# Replacements in a minibinder against a flavodoxin family protein

The target is a flavodoxin family protein from Desulfomicrobiaceae.

Target sequence: MELVLSLSPHKGGTTETLAAAVAGMRQARCLFLRDFHITPCRGCGACRQGVCPLAAGDDAEALFARVAAASRLIMVAPVYFYHVPALAKAWIDRAQTRYWSGPPAVASKPAAALLVAGRPRGEELFSGIVRTLRFFLPYLGFALGPVVGLRGVEGPGDLDACVWEAVRGGLAAWPHPEGG

Starting binder sequence: GYSPDNGYYVVVEPEDVEEVVEKIAALGLATYVEKQGGKVVVYAPDANEEDYKKIEKIAEEADRRRKARERRRRRQ

Structure prediction before any mutation:
Amino acid sequence: MELVLSLSPHKGGTTETLAAAVAGMRQARCLFLRDFHITPCRGCGACRQGVCPLAAGDDAEALFARVAAASRLIMVAPVYFYHVPALAKAWIDRAQTRYWSGPPAVASKPAAALLVAGRPRGEELFSGIVRTLRFFLPYLGFALGPVVGLRGVEGPGDLDACVWEAVRGGLAAWPHPEGG
Amino acid sequence: GYSPDNGYYVVVEPEDVEEVVEKIAALGLATYVEKQGGKVVVYAPDANEEDYKKIEKIAEEADRRRKARERRRRRQ
């Protein structure tokens, strides 16, 4: 099953609209991180020899399990201060529970990233996100392939034909949708 | 072209964006797109100079294909 995951904390915004539309075009399942309760990792180290003490009280491990079960992953993220939003980073940091074992021997399931920034300008606007996703995704069995950054997209009305052409181009090597 | 902030780039017509992004992605490179003045800037921030030569050719070929389609339309 193909999964689109929105990393936005904002309901009804550009990122969520893009994620839902991409999922519709690809007939993929769409999940929104904002729907999950995520407590940030405390750095306690307990998960090295046991289970995370936070796991029973939130959704972080359940979401990892759902994402890791997907055959293909498309992550859709806004840029907050040159990175993913805090909620998304809190979830990523909870992968400490998987870090101690290292990534699976085969971490080659395809993943893509669609990154959205409202500002038309900004040095290195997406590079931190891309670096983080490249190191993080193998722990869920994925290898990050296509990355499409979309600048100057401030609201759903900015998701115009140019944006869709960039998205289709970036995902073209993925065999669905047929005909385009 | 080269941007100190975003690396190598090409400026393309909106109609060429899908083909250009597809072919850059096939080289294993991230693409960032930005609309400017009725055209689209396609950056490849991780591209080196050798990659840029391929990217320039990709953009030139897309431009030629679009113009050829326009010529065929006018002849009918």

Every structure and every effect on binding described here is predicted by computation rather than measured.

## Candidate 1: V17I and E18F

V17I with E18F, in the binder's first helix, comes out behind the starting design in the prediction. Binder Val17 rests against target Glu165 and Ala166, while Glu18 forms a salt bridge with target Arg168 despite lying near the like-charged Glu165. Phenylalanine cannot keep that bridge, but the candidate has no reliable placement, and neither replacement can be singled out.

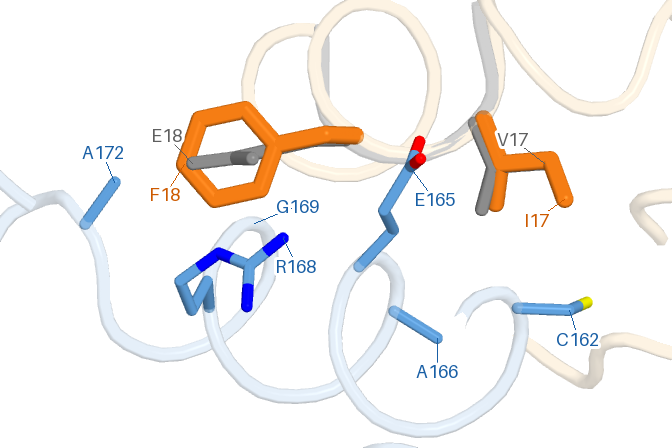
E18F and V17I are overlaid on the earlier pose near target Glu165, Ala166 and Arg168, with old side chains gray, new ones orange and target residues blue. Only one of the repeated predictions is pictured each time, with dashes for its possible hydrogen bonds; only those that persist from model to model count as bonds in the text.

## Candidate 2: N6Y

N6Y makes the starting design less likely to bind, by the model. Asn6, on the binder's second strand, hydrogen-bonds to target Arg151. Tyrosine may lose that bond without compensation in these surroundings, though its position is uncertain.

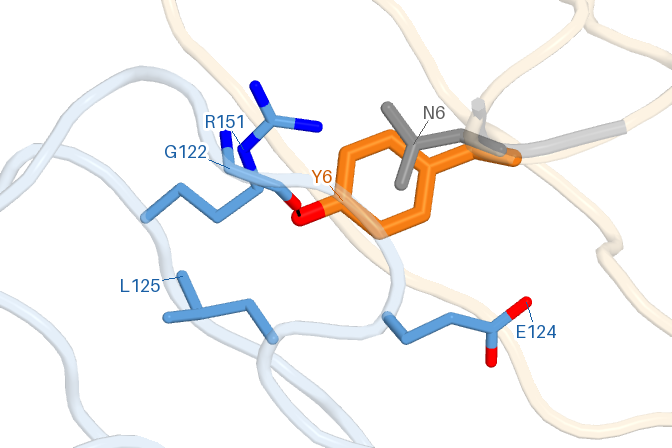
N6Y is shown with target Gly122, Glu124, Leu125 and Arg151.

## Candidate 3: V17I

On its own, V17I falls behind in the prediction. Isoleucine adds just one carbon where the binder meets target Glu165 and Ala166. No dependable complex emerges, so the contacts leave the setback unexplained.

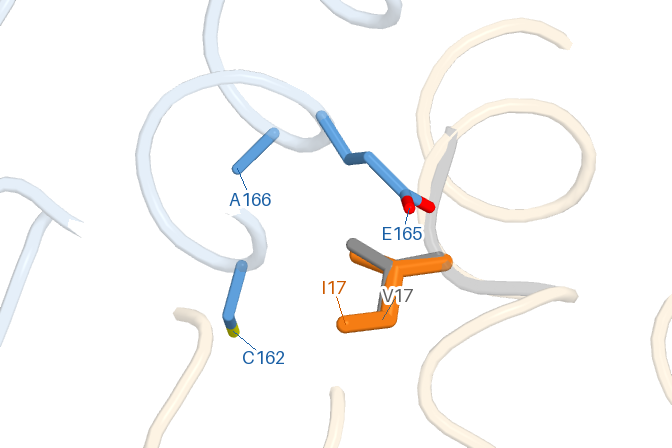
V17I is overlaid on the earlier pose beside target Cys162, Glu165 and Ala166.

## Candidate 4: Y43H

Y43H comes out about level in the prediction, and the starting design stays. Neither ring at this site on the binder's fourth strand keeps a steady hold on the target, which probably explains the indifference.

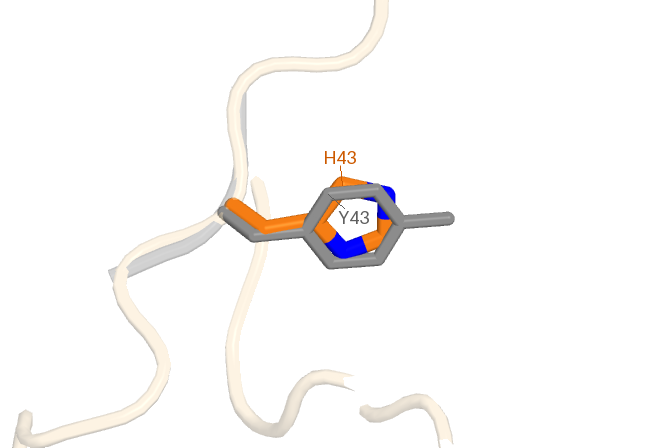
Y43H is shown with no target residue near enough to draw.

## Candidate 5: N6K, E18K, A30V and E34D

With N6K, E18K, A30V and E34D, binding is less likely, by the model. The lysines replace the partners of target Arg151 and Arg168, so charge repulsion is plausible. Without a trustworthy pose, I cannot separate that from enlarging binder Ala30 against target Val147 or shortening binder Glu34 near Arg151.

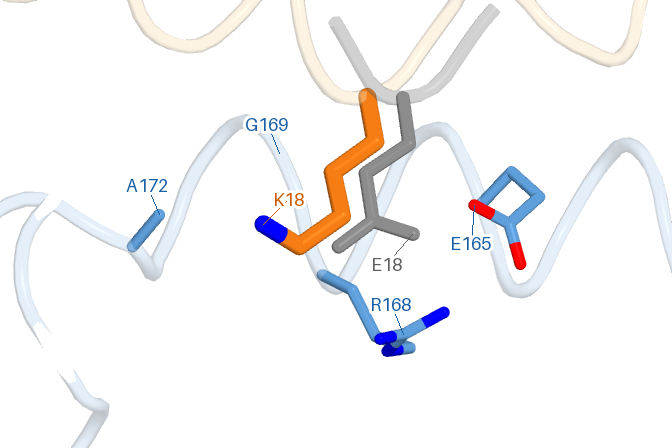
E18K appears with target Glu165, Arg168, Gly169 and Ala172.

## Candidate 6: D5I, N6Y, E18Y and T31V

Together, D5I, N6Y, E18Y and T31V come out far ahead in the prediction, and all carry forward. Binder Tyr18 gives up the salt bridge but lies across target Glu165, Arg168, Gly169 and Ala172, where the small glycine and alanine presumably leave room for a ring. D5I and E18Y also remove negative charges near target Glu123 and Glu165.

The binder's Ile5 and Tyr6 only graze the target, while Val31 preserves the third strand's backbone hydrogen bonds to target Val147 and Gly149. Elsewhere, binder Tyr32 reaches Val147 and Tyr43 gains a hydrogen bond to target Arg151. Broader packing and less repulsion may both contribute, but no replacement is isolated.

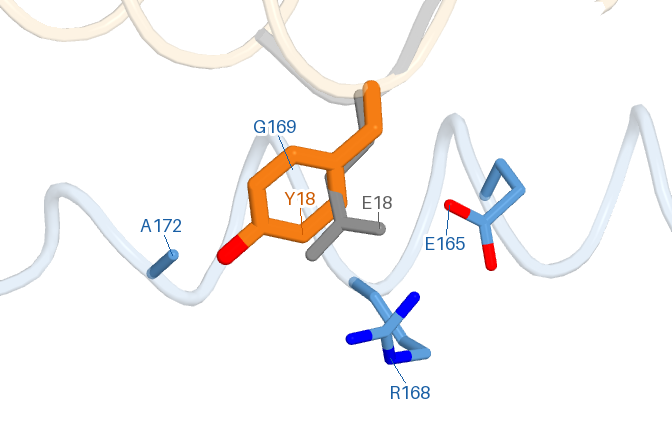
E18Y is shown beside target Glu165, Arg168, Gly169 and Ala172.

## Candidate 7: E22W

E22W roughly ties with the best design so far in the prediction and is not kept. Tryptophan retains this helix position's contacts with target Gly169 and Ala172 and adds Ala173. The extra surface apparently brings little net benefit.

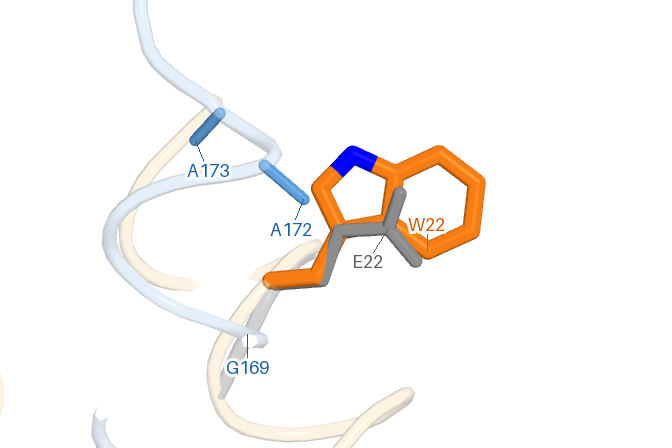
E22W appears with target Gly169, Ala172 and Ala173.

## Candidate 8: P4E, Y18E, L29T and E34K

The prediction puts P4E, Y18E, L29T and E34K far behind, with no settled pose. Binder Pro4 and Leu29 make only glancing contacts, so I suspect the other two replacements. Y18E removes the ring lying along the target helix, and E34K reverses a charge that now pairs with target Arg151.

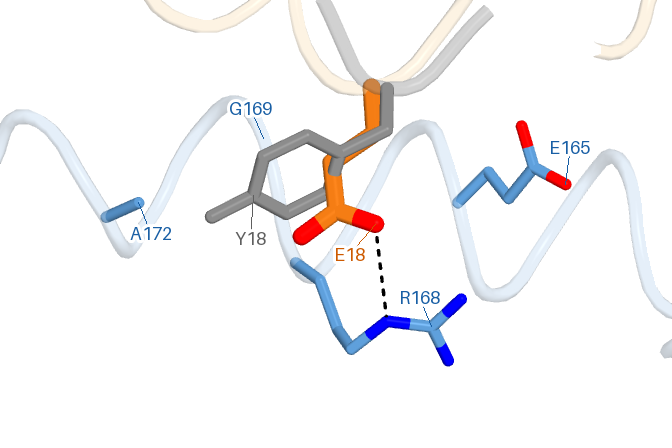
Y18E is drawn with target Glu165, Arg168, Gly169 and Ala172.

## Candidate 9: V21D, E22R, Y32F and E34M

Combining V21D, E22R, Y32F and E34M makes binding far less likely, by the model. V21D puts a charge where valine fits against target Ala166 and Gly169, and E34M forfeits the salt bridge to target Arg151. Either could be costly. The binder also reverses a charge near target Ala172 and loses a hydroxyl from the ring against Phe126, and no reliable structure distinguishes these effects.

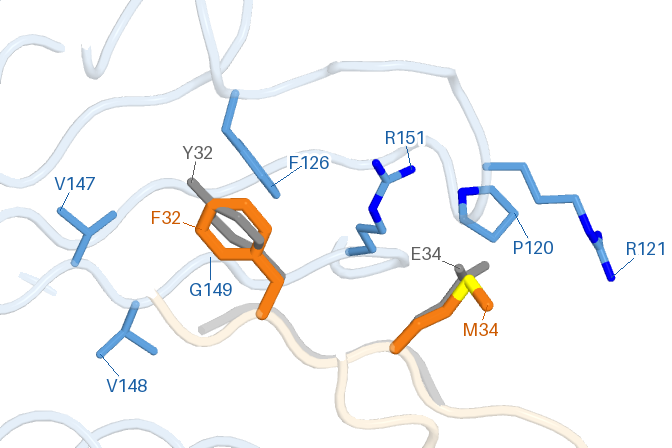
Y32F and E34M appear with target residues including Arg121, Phe126, Gly149 and Arg151.

## Candidate 10: V21S, A26V, V33S and Y43S

V21S, A26V, V33S and Y43S land far behind in the prediction. Binder Val21 and Val33 converge on target Ala166, with Val33 also touching Leu150, so serines probably erode a shared hydrophobic patch. Y43S removes the ring that meets target Arg151, whereas binder Ala26 has little contact to lose. The new arrangement is unresolved.

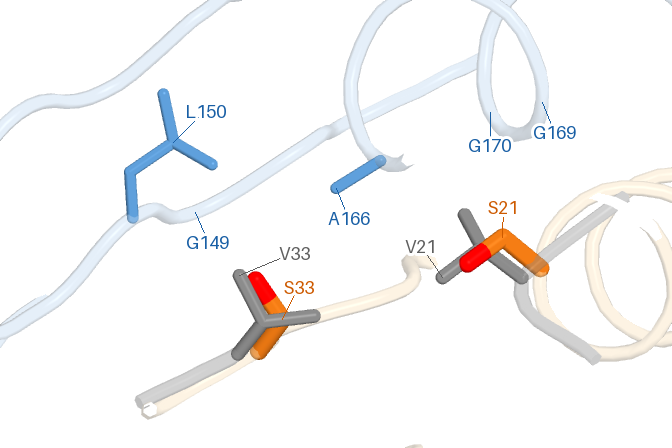
V33S and V21S are shown with target Gly149, Leu150, Ala166 and Gly169.

## Candidate 11: I5E and V17I

I5E with V17I comes out ahead in the prediction, giving a new best design so far. Glu5, in a binder loop, forms a salt bridge with target Arg151, leans on Arg121 and hydrogen-bonds to the backbone of Gly122 and Glu123. Its extra length may let it reach a partner that the original aspartate misses. Binder Tyr6 settles against Arg151 and Pro45 against Glu123, although Tyr32 leaves target Val147.

Binder Ile17 touches the same residues as valine. Given that V17I alone sets the starting design back, Glu5 is the likelier contributor, but the pair is not separated here.

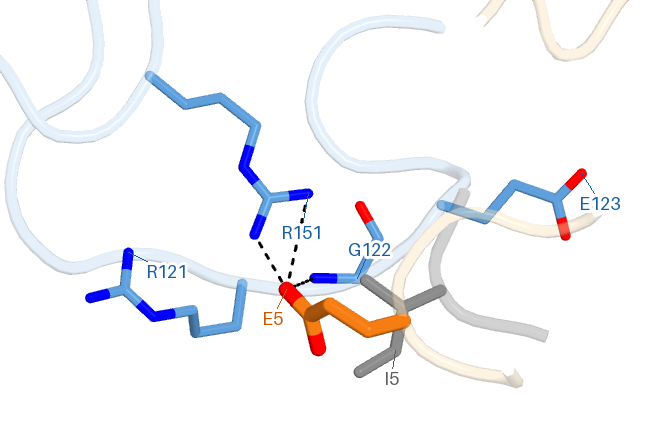
I5E appears with target Arg121, Gly122, Glu123 and Arg151.

## Candidate 12: Y32H and V33G

By the model, Y32H with V33G is far less likely to bind. Histidine offers target Phe126 a smaller, more polar ring, and glycine removes the side chain against target Leu150 and Ala166. Glycine may also loosen the binder strand that pairs with the target's backbone, though there is no firm pose to check.

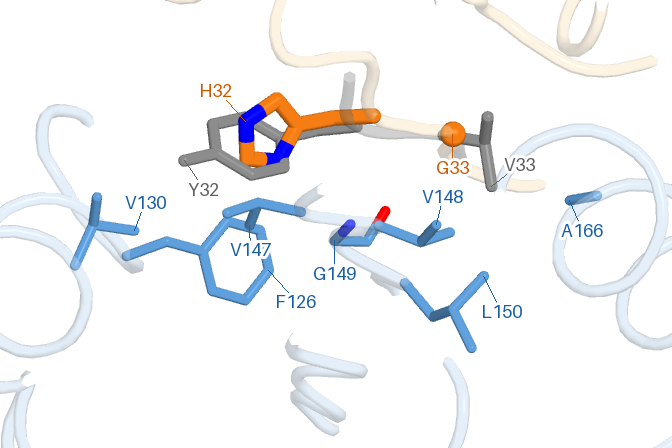
V33G and Y32H are drawn with target residues including Phe126, Leu150 and Ala166.

## Candidate 13: E34W and K35Y

E34W and K35Y drop the design far behind in the prediction. Binder Glu34 pairs with target Arg121 and Arg151, and binder Lys35 with target Asp160. Bulky neutral rings cannot supply these salt bridges, which may be why the candidate finds no convincing placement.

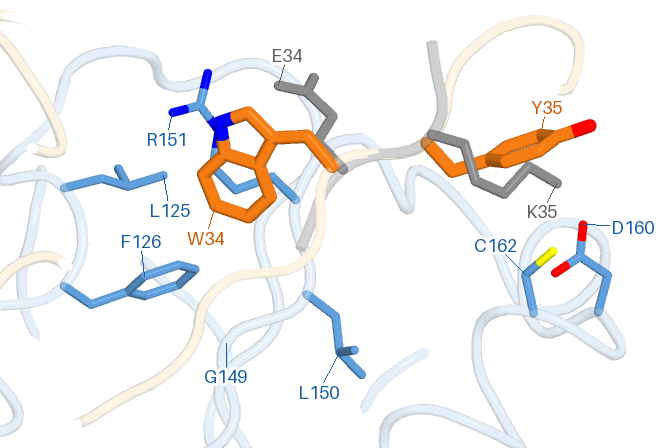
K35Y and E34W are overlaid on the earlier pose near target Phe126, Arg151, Asp160 and Cys162.

## Candidate 14: L29I

L29I leaves the design less likely to bind, by the model. Either side chain in this binder loop merely brushes target Val147, so local contacts offer no explanation. Farther away, binder Glu5 loses contacts with target Arg121 and Glu123, and Tyr6 with Arg151, perhaps outweighing new packing by binder Ile17 and Val31.

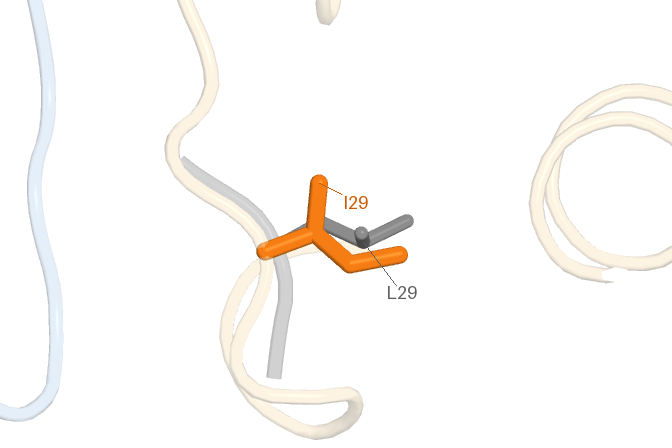
L29I is shown with no target residue close enough to include.

## Candidate 15: E5L and E34N

E5L with E34N comes out behind in the prediction. Binder Leu5 still lies along the target's Arg121 to Glu123 loop, and Asn34 hydrogen-bonds to the backbone of target Pro120. Both positions lose their salt bridges, however, suggesting that neutral contacts are a poor substitute for acids beside Arg121 and Arg151.

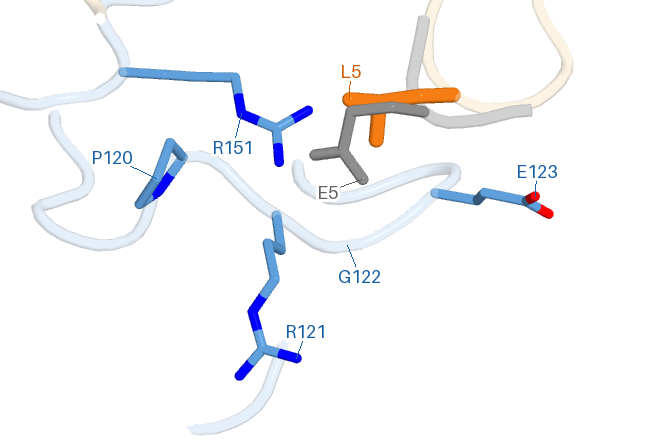
E5L appears with target Arg121, Gly122, Glu123 and Arg151.

## Candidate 16: Y43H

Y43H moves ahead of the best design so far in the prediction and is kept. Binder His43 retains the hydrogen bond to target Arg151 and touches Glu123, while binder Tyr32 now lies against Arg151. The same replacement makes little difference in candidate 4, where this position has no steady contact. The intervening replacements seem to bring it into the interface, where the smaller ring can matter.

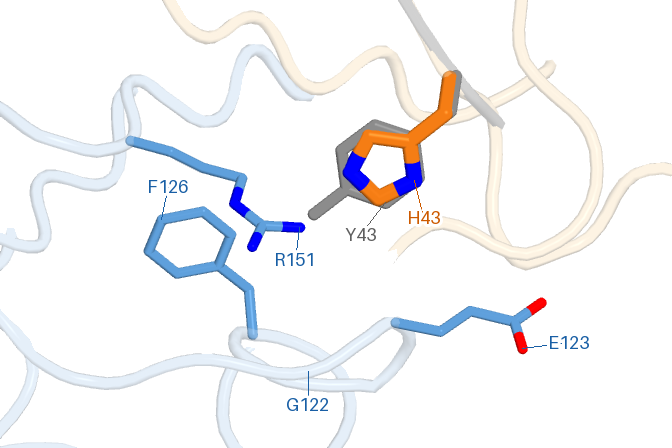
Y43H is shown with target Gly122, Glu123, Phe126 and Arg151.

## Candidate 17: Y6F and A30E

With Y6F and A30E, the model makes binding far less likely. Binder Phe6 loses tyrosine's contact with target Arg151, and Glu30 trades alanine's packing against target Val147 for a salt bridge to Arg134. The binder shifts, and its Glu5 gives up bonds to target Arg121 and Gly122 while approaching Glu124. The new bridge apparently cannot repay that disruption.

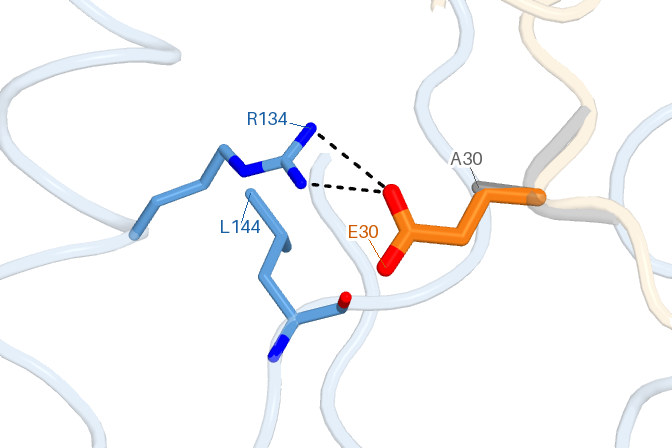
A30E is shown near target Arg134 and Leu144, with the old binder overlaid on the new pose.

## Candidate 18: I17F

I17F falls far behind in the prediction. Valine and isoleucine can both sit against target Glu165 and Ala166, whereas phenylalanine yields no credible complex. Its ring is probably too large for the space between the two helices.

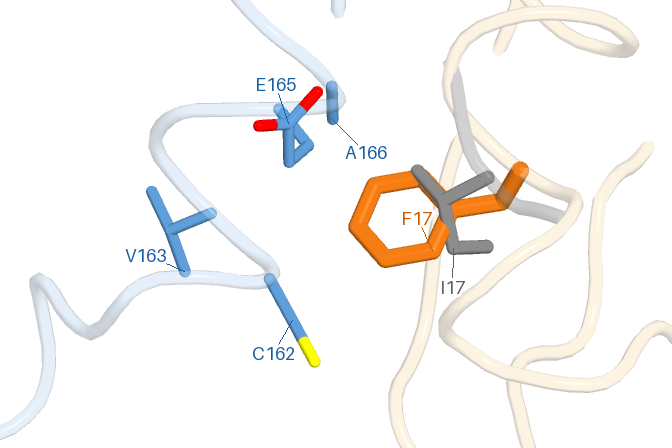
I17F appears with target Cys162, Val163, Glu165 and Ala166.

## The best design and what the target wants

Candidate 16 is the best overall, far ahead of the start in the prediction and with a confidently modelled interface. It carries D5E, N6Y, V17I, E18Y, T31V and Y43H.

Final binder sequence: GYSPEYGYYVVVEPEDIYEVVEKIAALGLAVYVEKQGGKVVVHAPDANEEDYKKIEKIAEEADRRRKARERRRRRQ

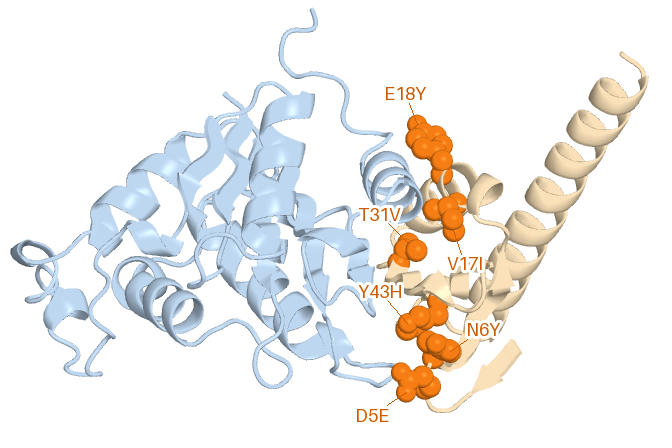
The whole final complex shows the target in pale blue, the binder in pale orange and side chains that differ from the start as orange spheres.

The predictions favor a binder strand whose Val31 and Val33 pair with the backbone of target Val147, Gly149 and Arg151, with Tyr32 against target Phe126. Around target Ala166, they favor compact aliphatic side chains at binder positions 17, 21 and 33, with Tyr18 lying along the target helix.

They also favor matched charges: binder Glu5 and Glu34 facing target Arg121 and Arg151, and binder Lys35 facing target Asp160. The binder's Tyr6 and His43 complete the surroundings of Arg151, although neither improves the starting design alone.

The predictions disfavor phenylalanine at binder position 17 and isoleucine at 29. On the less certain evidence of combined replacements, they also argue against polar residues at 21, serine or glycine at 33, glutamate at 30, lysines facing the target's arginines, and giving up the glutamates at 5 and 34.